Designing a nanobody against collagen XXI

A protein surface that mixes charged groups with small hydrophobic patches poses a chemical problem: a binder must cover the nonpolar parts while compensating the polar groups for the water they lose. The site considered here, on a domain of human collagen XXI (UniProt Q96P44), was such a surface, with acidic and basic loop residues beside leucines and valine on strands.

Target sequence: GFDILLGLDVNKKVKKRIQLSPKKIKGYEVTSKVDLSELTSNVFPEGLPPSYVFVSTQRFKVKKIWDLWRILTIDGRPQIAVTLNGVDKILLFTTTSVINGSQVVTFANPQVKTLFDEGWHQIRLLVTEQDVTLYIDDQQIENKPLHPVLGILINGQTQIGKYSGKEETVQFDVQKLRIYCDP

Starting nanobody: EVQLVESGGGVVQPGGSLRLSCAASGFTFSDYALYWYRQAAGIERELIASIYSGGSTNYVDSVKGRFTISRDNSENTMYLQMNSLRAEDTGLYYCARVEYRYEHGTYEYFDYWGQGTLVTVSS

Here is the predicted structure of the unmutated complex.
């Protein structure tokens, strides 16, 4: 598995911690002045397999459209992205496609709106060769088909916490951000 | 209005060096990644290097080790230092700002380009 927080050196770049008790640190408070970016070849030197599980635990107040996690091509286009659309209160999953290079899956089930209540939530995306399944707080929400995928190019950047289409960092709190390759 | 203005092109012998500049205005410079592209006669414009707001960079293999991209956010300027120039580096060099937006259920892409600066490498 891959710890994306470790891969982007979040523990070095983010000074503010969220502490539950004197002896337990629960997560990181990411401010707008932090840049959480790294070369994809350093984070995923062998790329990603066609099947994997993405898991994140976060809270945020942002009402705009932002990418919780994205992998960009060298020319700055999303190959993979988990996007939180605060305008419509939906979740978008972007991945590669043999058809037109990329595809976007929209999760607009009313239960997705709970992600936007400013509380802590776990997102889990189970990605297979044929479909993607969204879980929120251990509850299966929706399964959607995928067109066949391509591998990712590793010559661009992997980033977390950016406004969609921009390099500006979103203020949010995060506890976990991981990829599991053995589903 | 978004404006990107390249300068610093010229004629240089093989093995020589040039430094290109891209002056930007009309947007918050630090909010965007910036790119250098080049176009040789008869071929499509190709990406050569990118730089993100935090200073991290990417290079295509053909320029890696010879070219260095940098930016000065306080002066709204991006640079390309080109060393060990070769004849195949001849072309028109453009700086670019690439933008995508989520609209109508998908991502739409908007590229902003300068007018280019000519680099000629000849003996």
């Amino acid at each position: 598995g891959f710890d994306i927080l470790l891969g982007l050196d979040v523990n070095k770049k983010v000074k503010k911690r969220i502490q539950l008790s004197p002896k337990k640190i629960k997560g990181y408070e990411v401010t707008s002045k932090v840049d959480l970016s790294e070369l994809t070849s350093n984070v995923f030197p062998e790329g990603l397999p066609p099947s994997y599980v993405f898991v994140s635990t976060q809270r945020f107040k942002v009402k705009k459209i932002w990418d919780l996690w994205r992998i960009l091509t060298i020319d700055g286009r999303p190959q993979i992205a988990v996007t939180l659309n605060g305008v419509d209160k939906i979740l978008l999953f972007t991945t590669t496609s043999v058809i037109n290079g990329s595809q976007v899956v929209t999760f607009a089930n009313p239960q997705v709106k709970t992600l936007f209540d400013e509380g802590w939530h776990q997102i889990r995306l189970l990605v297979t060769e044929q479909d993607v399944t969204l879980y929120i707080d251990d509850q299966q929400i929706e399964n959607k088909p995928l067109h066949p995928v391509l591998g990712i190019l590793i010559n661009g950047q992997t980033q977390i916490g950016k406004y969609s289409g921009k390099e500006e960092t979103v203020q949010f709190d995060v506890q976990k951000l991981r990829i599991y390759c053995d589903p | 209005e978004v404006q990107l203005v390249e300068s610093g092109g010229g004629v240089v012998q093989p093995g020589g060096s040039l430094r290109l500049s891209c002056a930007a205005s009309g947007f918050t410079f630090s909010d965007y990644a910036l790119y250098w592209y080049r176009q040789a006669a008869g071929i499509e414009r190709e990406l050569i290097a990118s730089i993100y707001s935090g200073g991290s960079t990417n290079y295509v293999d053909s320029v890696k080790g010879r070219f260095t991209i940098s930016r000065d956010n306080s002066e709204n300027t991006m640079y390309l230092q080109m060393n060990s120039l070769r004849a195949e580096d001849t072309g028109l060099y453009y700086c670019a700002r690439v933008e995508y937006r989520y609209e109508h259920g998908t991502y739409e892409y908007f590229d902003y380009w300068g007018q280019g600066t000519l680099v000629t490498v000849s003996s």

All structures and effects on binding came from computation, and none was measured. Residues were numbered sequentially along each chain, not by an antibody scheme. Every substitution was made in the binder, and each step was built on and compared with the best design so far.

Step 1. Five substitutions were made in the CDR3 loop: R to T at position 101, E to T at 103, H to G at 104, G to S at 105 and E to T at 108. None of the old residues had a lasting contact with the target. The variant was predicted to bind slightly better and was carried forward. Only S105 reached the target, grazing V104, so the contacts did not explain the gain.

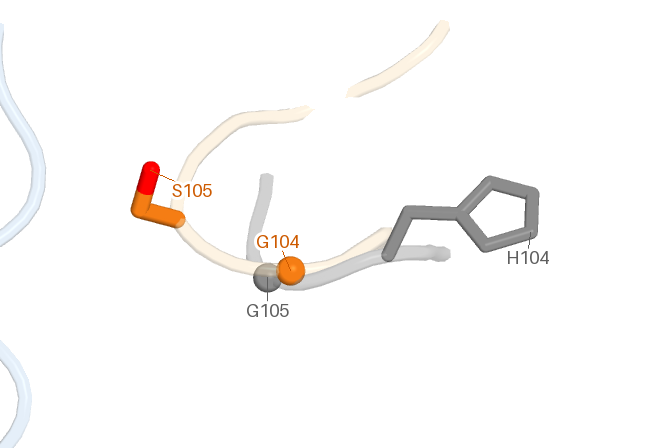
G to S at position 105 and H to G at 104, with old side chains gray and new ones orange; target residues, blue in close-ups, were too distant to be drawn. These views use one predicted model apiece and draw its polar contacts as dashes; the discussion ignores those that don't recur across predictions.

Step 2. The substitution was N to Y at position 58 in CDR2, where asparagine lay against target I74 and hydrogen-bonded to Q157 and the N155 backbone. The design ranked about the same and was not kept. Tyrosine retained the I74 contact but lost both hydrogen bonds. New bonds elsewhere, from binder S50 to the target's I74 backbone and from binder S53 to target E167, may have compensated.

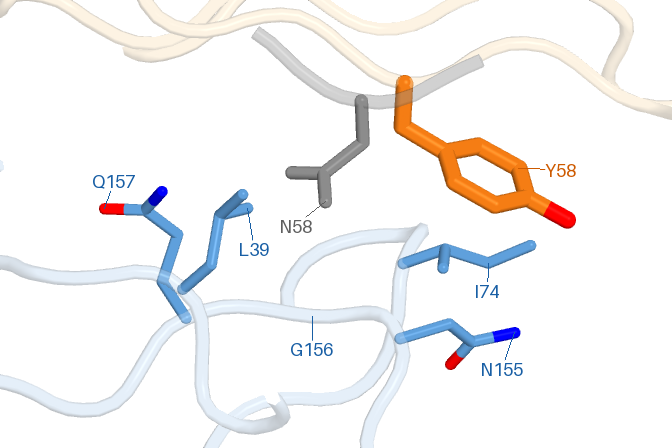
N to Y at position 58, with target I74, N155 and Q157.

Step 3. This step combined D to S at position 31, S to Y at 56 and V to K at 98. Binder D31 shared a backbone hydrogen bond with target E167 and sat near the like-charged E168. S56 grazed target Q157, and V98 grazed target D75 and G165. Predicted binding hardly changed, and the variant was set aside. Y56 lay against target E38, L39 and Q157 and hydrogen-bonded to E38, while K98 formed a salt bridge with target D75. S31 kept the backbone bond. The gains may have been offset by lysine's nearness to the positive target R77 and the loss of binder N58's bond to target N155.

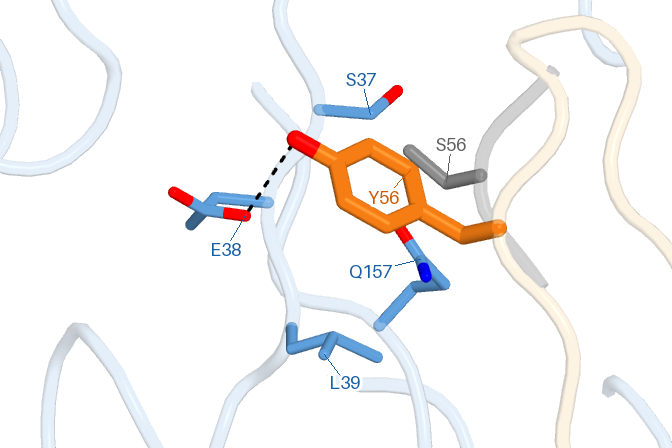
S to Y at position 56, with target E38, L39 and Q157.

Step 4. A to R at position 33 in CDR1 was accompanied by G to S at 104 and S to G at 105. A33 rested against target E167, G104 had no lasting contact, and S105 grazed target V104. The result was computed to be strongly unfavorable and was discarded. R33 formed a salt bridge with E167 but also approached target R70, and the salt bridge between binder D111 and target R77 disappeared. Arginine's bulk and its repulsion by R70 plausibly cost more than the new ion pair returned.

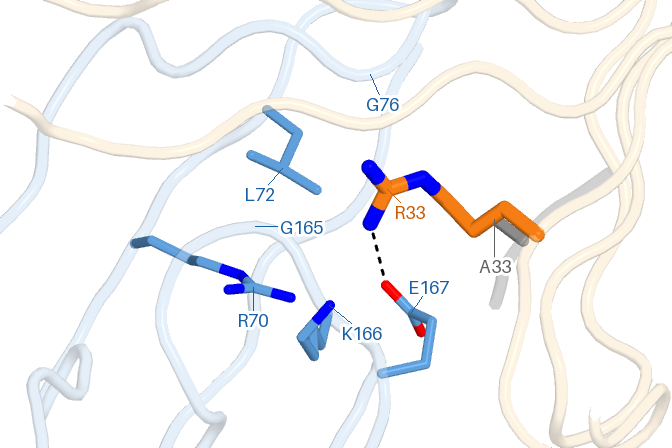
A to R at position 33, with target R70, K166 and E167.

Step 5. G to S at position 104 and S to G at 105 were made on their own, replacing a pair whose only contact was a light touch on target V104. The ranking was essentially unchanged, and neither was kept. G105 still brushed V104. This pointed to R33 as the source of the large loss in step 4.

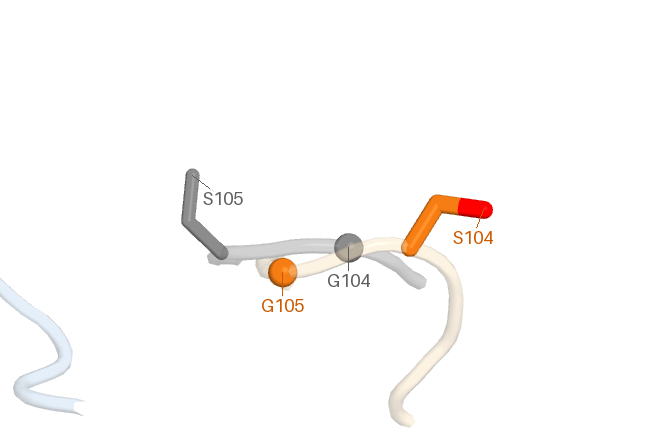
G to S at position 104 and S to G at 105, with no target residue near enough to be drawn.

Step 6. N to Y at position 58 was combined with G to S at 104 and S to G at 105. N58 again contacted target I74, N155 and Q157, while the CDR3 pair scarcely reached the target. This design was predicted to bind worse and was dropped. Y58 lay against I74 and N155 without asparagine's hydrogen bonds. Changes that were neutral separately thus carried a cost together, perhaps because some compensating contacts of step 2, including binder S53's bond to target E167, did not recur.

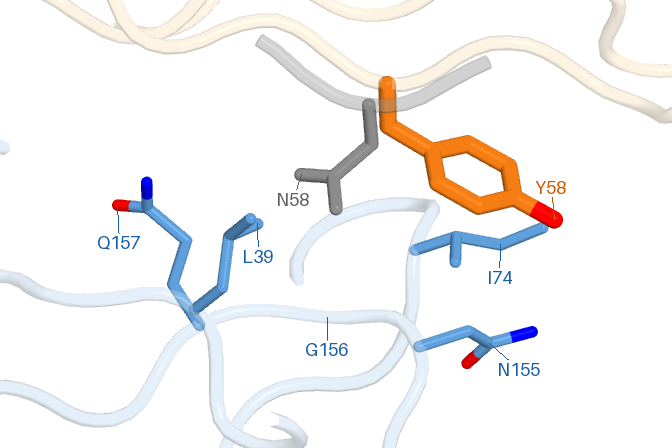
N to Y at position 58, with target I74, N155, G156 and Q157.

Step 7. The substitutions were A to S at position 33, S to A at 50, S to Y at 56 and V to K at 98. A33 rested on target E167, whereas S50 only grazed target I74, S56 target Q157, and V98 target D75 and G165. The variant ranked better and became the best design so far. S33 hydrogen-bonded to E167 through both side chain and backbone, and A50 still brushed I74. Y56 again engaged target E38 and L39, and K98 paired with D75, which also gained a hydrogen bond from binder framework residue Y37. Since Y56 and K98 had brought no net gain in step 3, the small hydrogen-bond donor at 33 was a plausible contributor, although no variant isolated it.

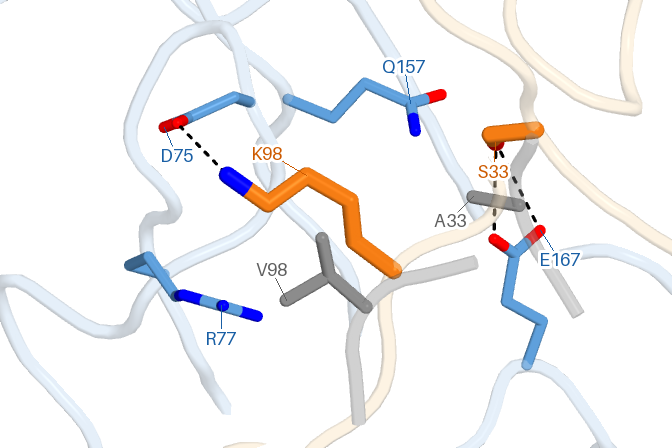
V to K at position 98 and A to S at 33, with target D75, R77 and E167.

Step 8. D to S at position 31 replaced a residue that now made only glancing contact with target E167. The change was computed to be neutral and was not retained. Serine touched E167 just as lightly. Binder Y32 gained a hydrogen bond to target E168, binder S53 exchanged target E167 for D35, and binder E99 lost a backbone bond to target R77, apparently an even trade.

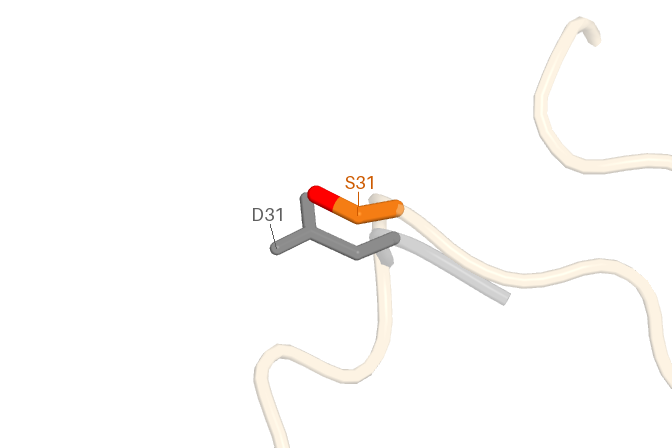
D to S at position 31, with no target residue near enough to be drawn.

Step 9. The next substitution was S to L at position 105, where serine skimmed target V104 and T106. Predicted binding stayed about the same, so serine remained. Leucine made the same marginal contacts, suggesting that this position lay too far out for a larger hydrophobic group to become usefully buried.

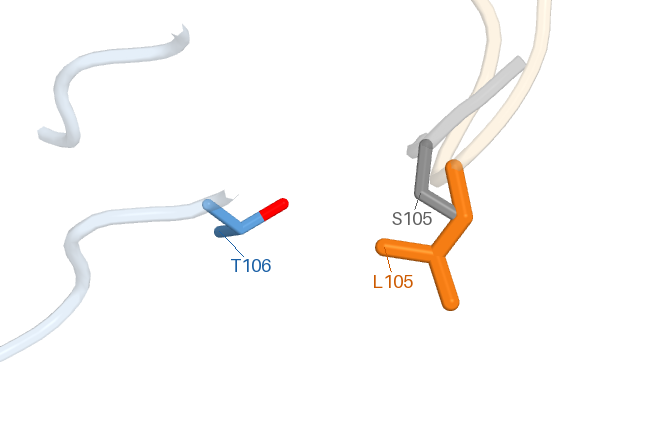
S to L at position 105, with target T106.

Step 10. D to S at position 31 was paired with Y to T at 109 in CDR3. D31 grazed target E167, and Y109 lay against target R77. The pair was computed to be favorable, and both were carried forward. Each new residue kept its predecessor's contact. Binder Y32 gained contacts with target K166, E167 and E168, while binder Y107 lost its hold on target T94. Because S31 alone had been neutral, the gain seemed to require T109, by itself or together with S31. Threonine's own contacts did not reveal why.

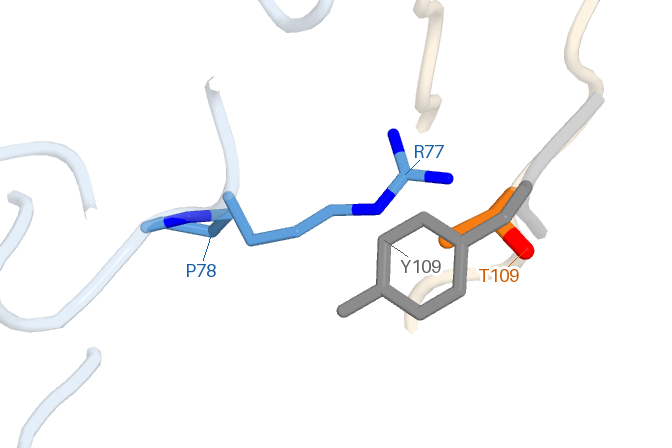
Y to T at position 109, with target R77 and P78.

Step 11. G to S at position 54 was made with S to G at 105. G54 lightly touched target D35, and S105 skimmed target L92, V104 and T106. The variant ranked level with the best design so far and was set aside. S54 hydrogen-bonded to target Q157, but binder K98 lost its salt bridge with target D75, possibly cancelling any benefit.

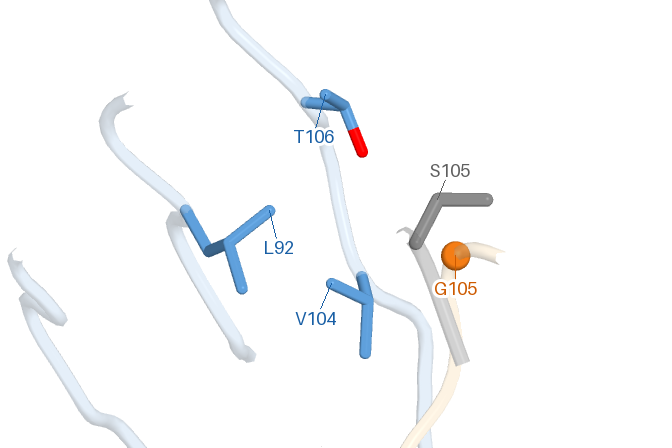
S to G at position 105, with target L92, V104 and T106.

Step 12. Y to H at position 56 replaced the ring that covered target E38 and L39 and hydrogen-bonded to E38. Little change in binding was predicted, and tyrosine stayed. Histidine kept only the L39 contact, while binder S53 bonded to target E167 and the binder's G54 backbone to target D35. The bond to E38 therefore appeared replaceable.

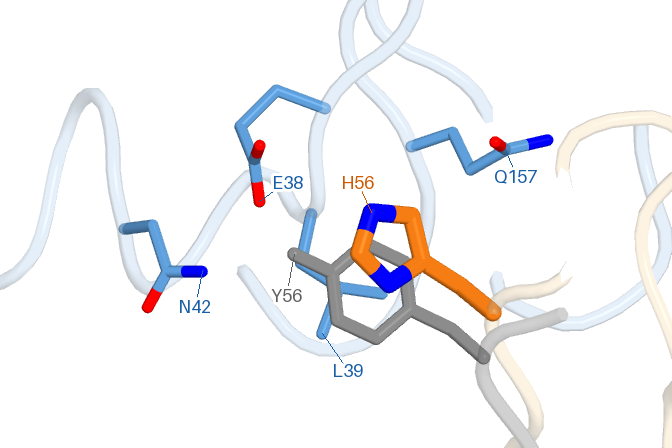
Y to H at position 56, with target E38, L39, N42 and Q157.

Step 13. S to Y at position 31 was combined with Y to Q at 52. S31 grazed target E167, whereas Y52, in CDR2, lay against target L39 and Q157 and hydrogen-bonded to the I74 backbone. The design ranked far worse and was discarded. Q52 kept the Q157 contact and bonded to target Q159, but lost L39 and I74. Y31 formed a backbone bond with E167 and rested on target E168, while binder Y32 lost its contacts with both. Removal of the ring at 52, disturbance of Y32, or both could have been responsible.

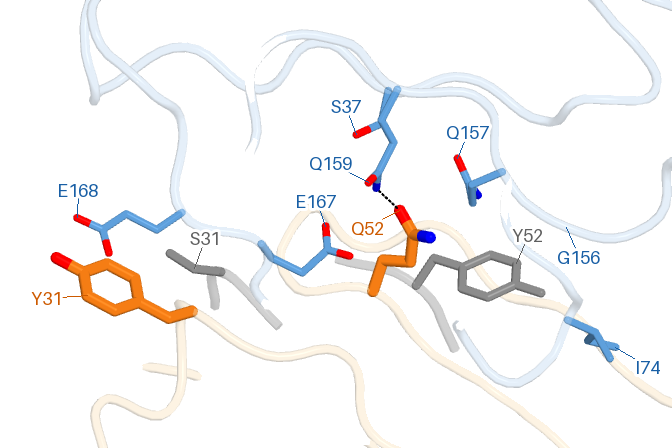
Y to Q at position 52 and S to Y at 31, with target I74, Q157, Q159, E167 and E168.

Step 14. G to S at position 54 was made alone, where glycine brushed target D35. It was computed to be neutral and was not kept. S54 again bonded to target Q157, this time with binder K98's salt bridge intact. The new bond probably did little more than replace bonds to water, which would also fit step 11.

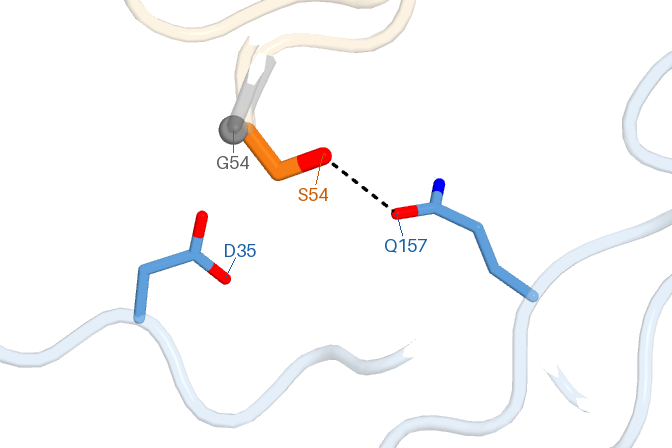
G to S at position 54, with target D35 and Q157.

The design from step 10 was the best overall, and it was predicted to bind far better than the starting nanobody, with a confidently modelled interface. It carried T101, T103, G104, S105 and T108 from step 1, S33, A50, Y56 and K98 from step 7, and S31 and T109 from step 10.

Final nanobody: EVQLVESGGGVVQPGGSLRLSCAASGFTFSSYSLYWYRQAAGIERELIAAIYSGGYTNYVDSVKGRFTISRDNSENTMYLQMNSLRAEDTGLYYCARKEYTYTGSTYTTFDYWGQGTLVTVSS

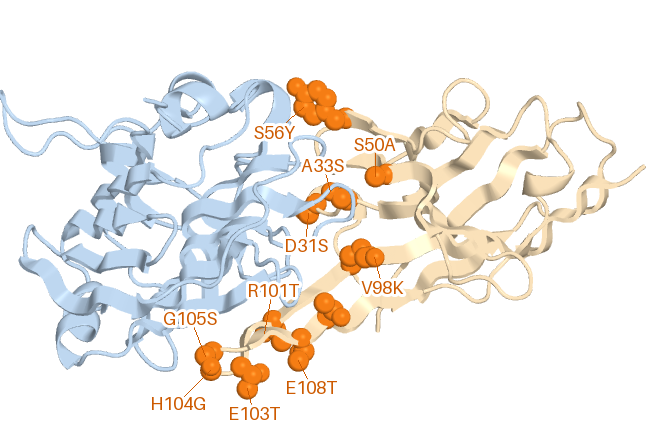
The final complex, with the target pale blue, the binder pale orange and side chains that differed from the start as orange spheres.

The predictions favored a binder that met this mixed surface with tyrosines, which can cover nonpolar atoms and form hydrogen bonds at once. Binder Y52 spanned target L39, I74 and Q157, supported by asparagine at 58 and a ring at 56, either tyrosine or histidine. In CDR3, Y100 bonded to target D67 and R70, Y102 covered target L92 and V104, and Y107 lay on target P78 and V104, although these three were never varied.

Around the target's charged loops, the favored design placed a small donor, S33, against E167 and kept Y32 beside K166 to E168. Binder K98, E99 and D111 paired with target D75, K166 and R77, respectively, and threonine was preferred to tyrosine at 109 when S31 was present. The predictions argued against arginine at 33, near target R70, and against combining a bulky residue at 31 with loss of the ring at 52. They offered no reward for an extra hydrogen bond at 54 or a larger hydrophobic side chain at 105.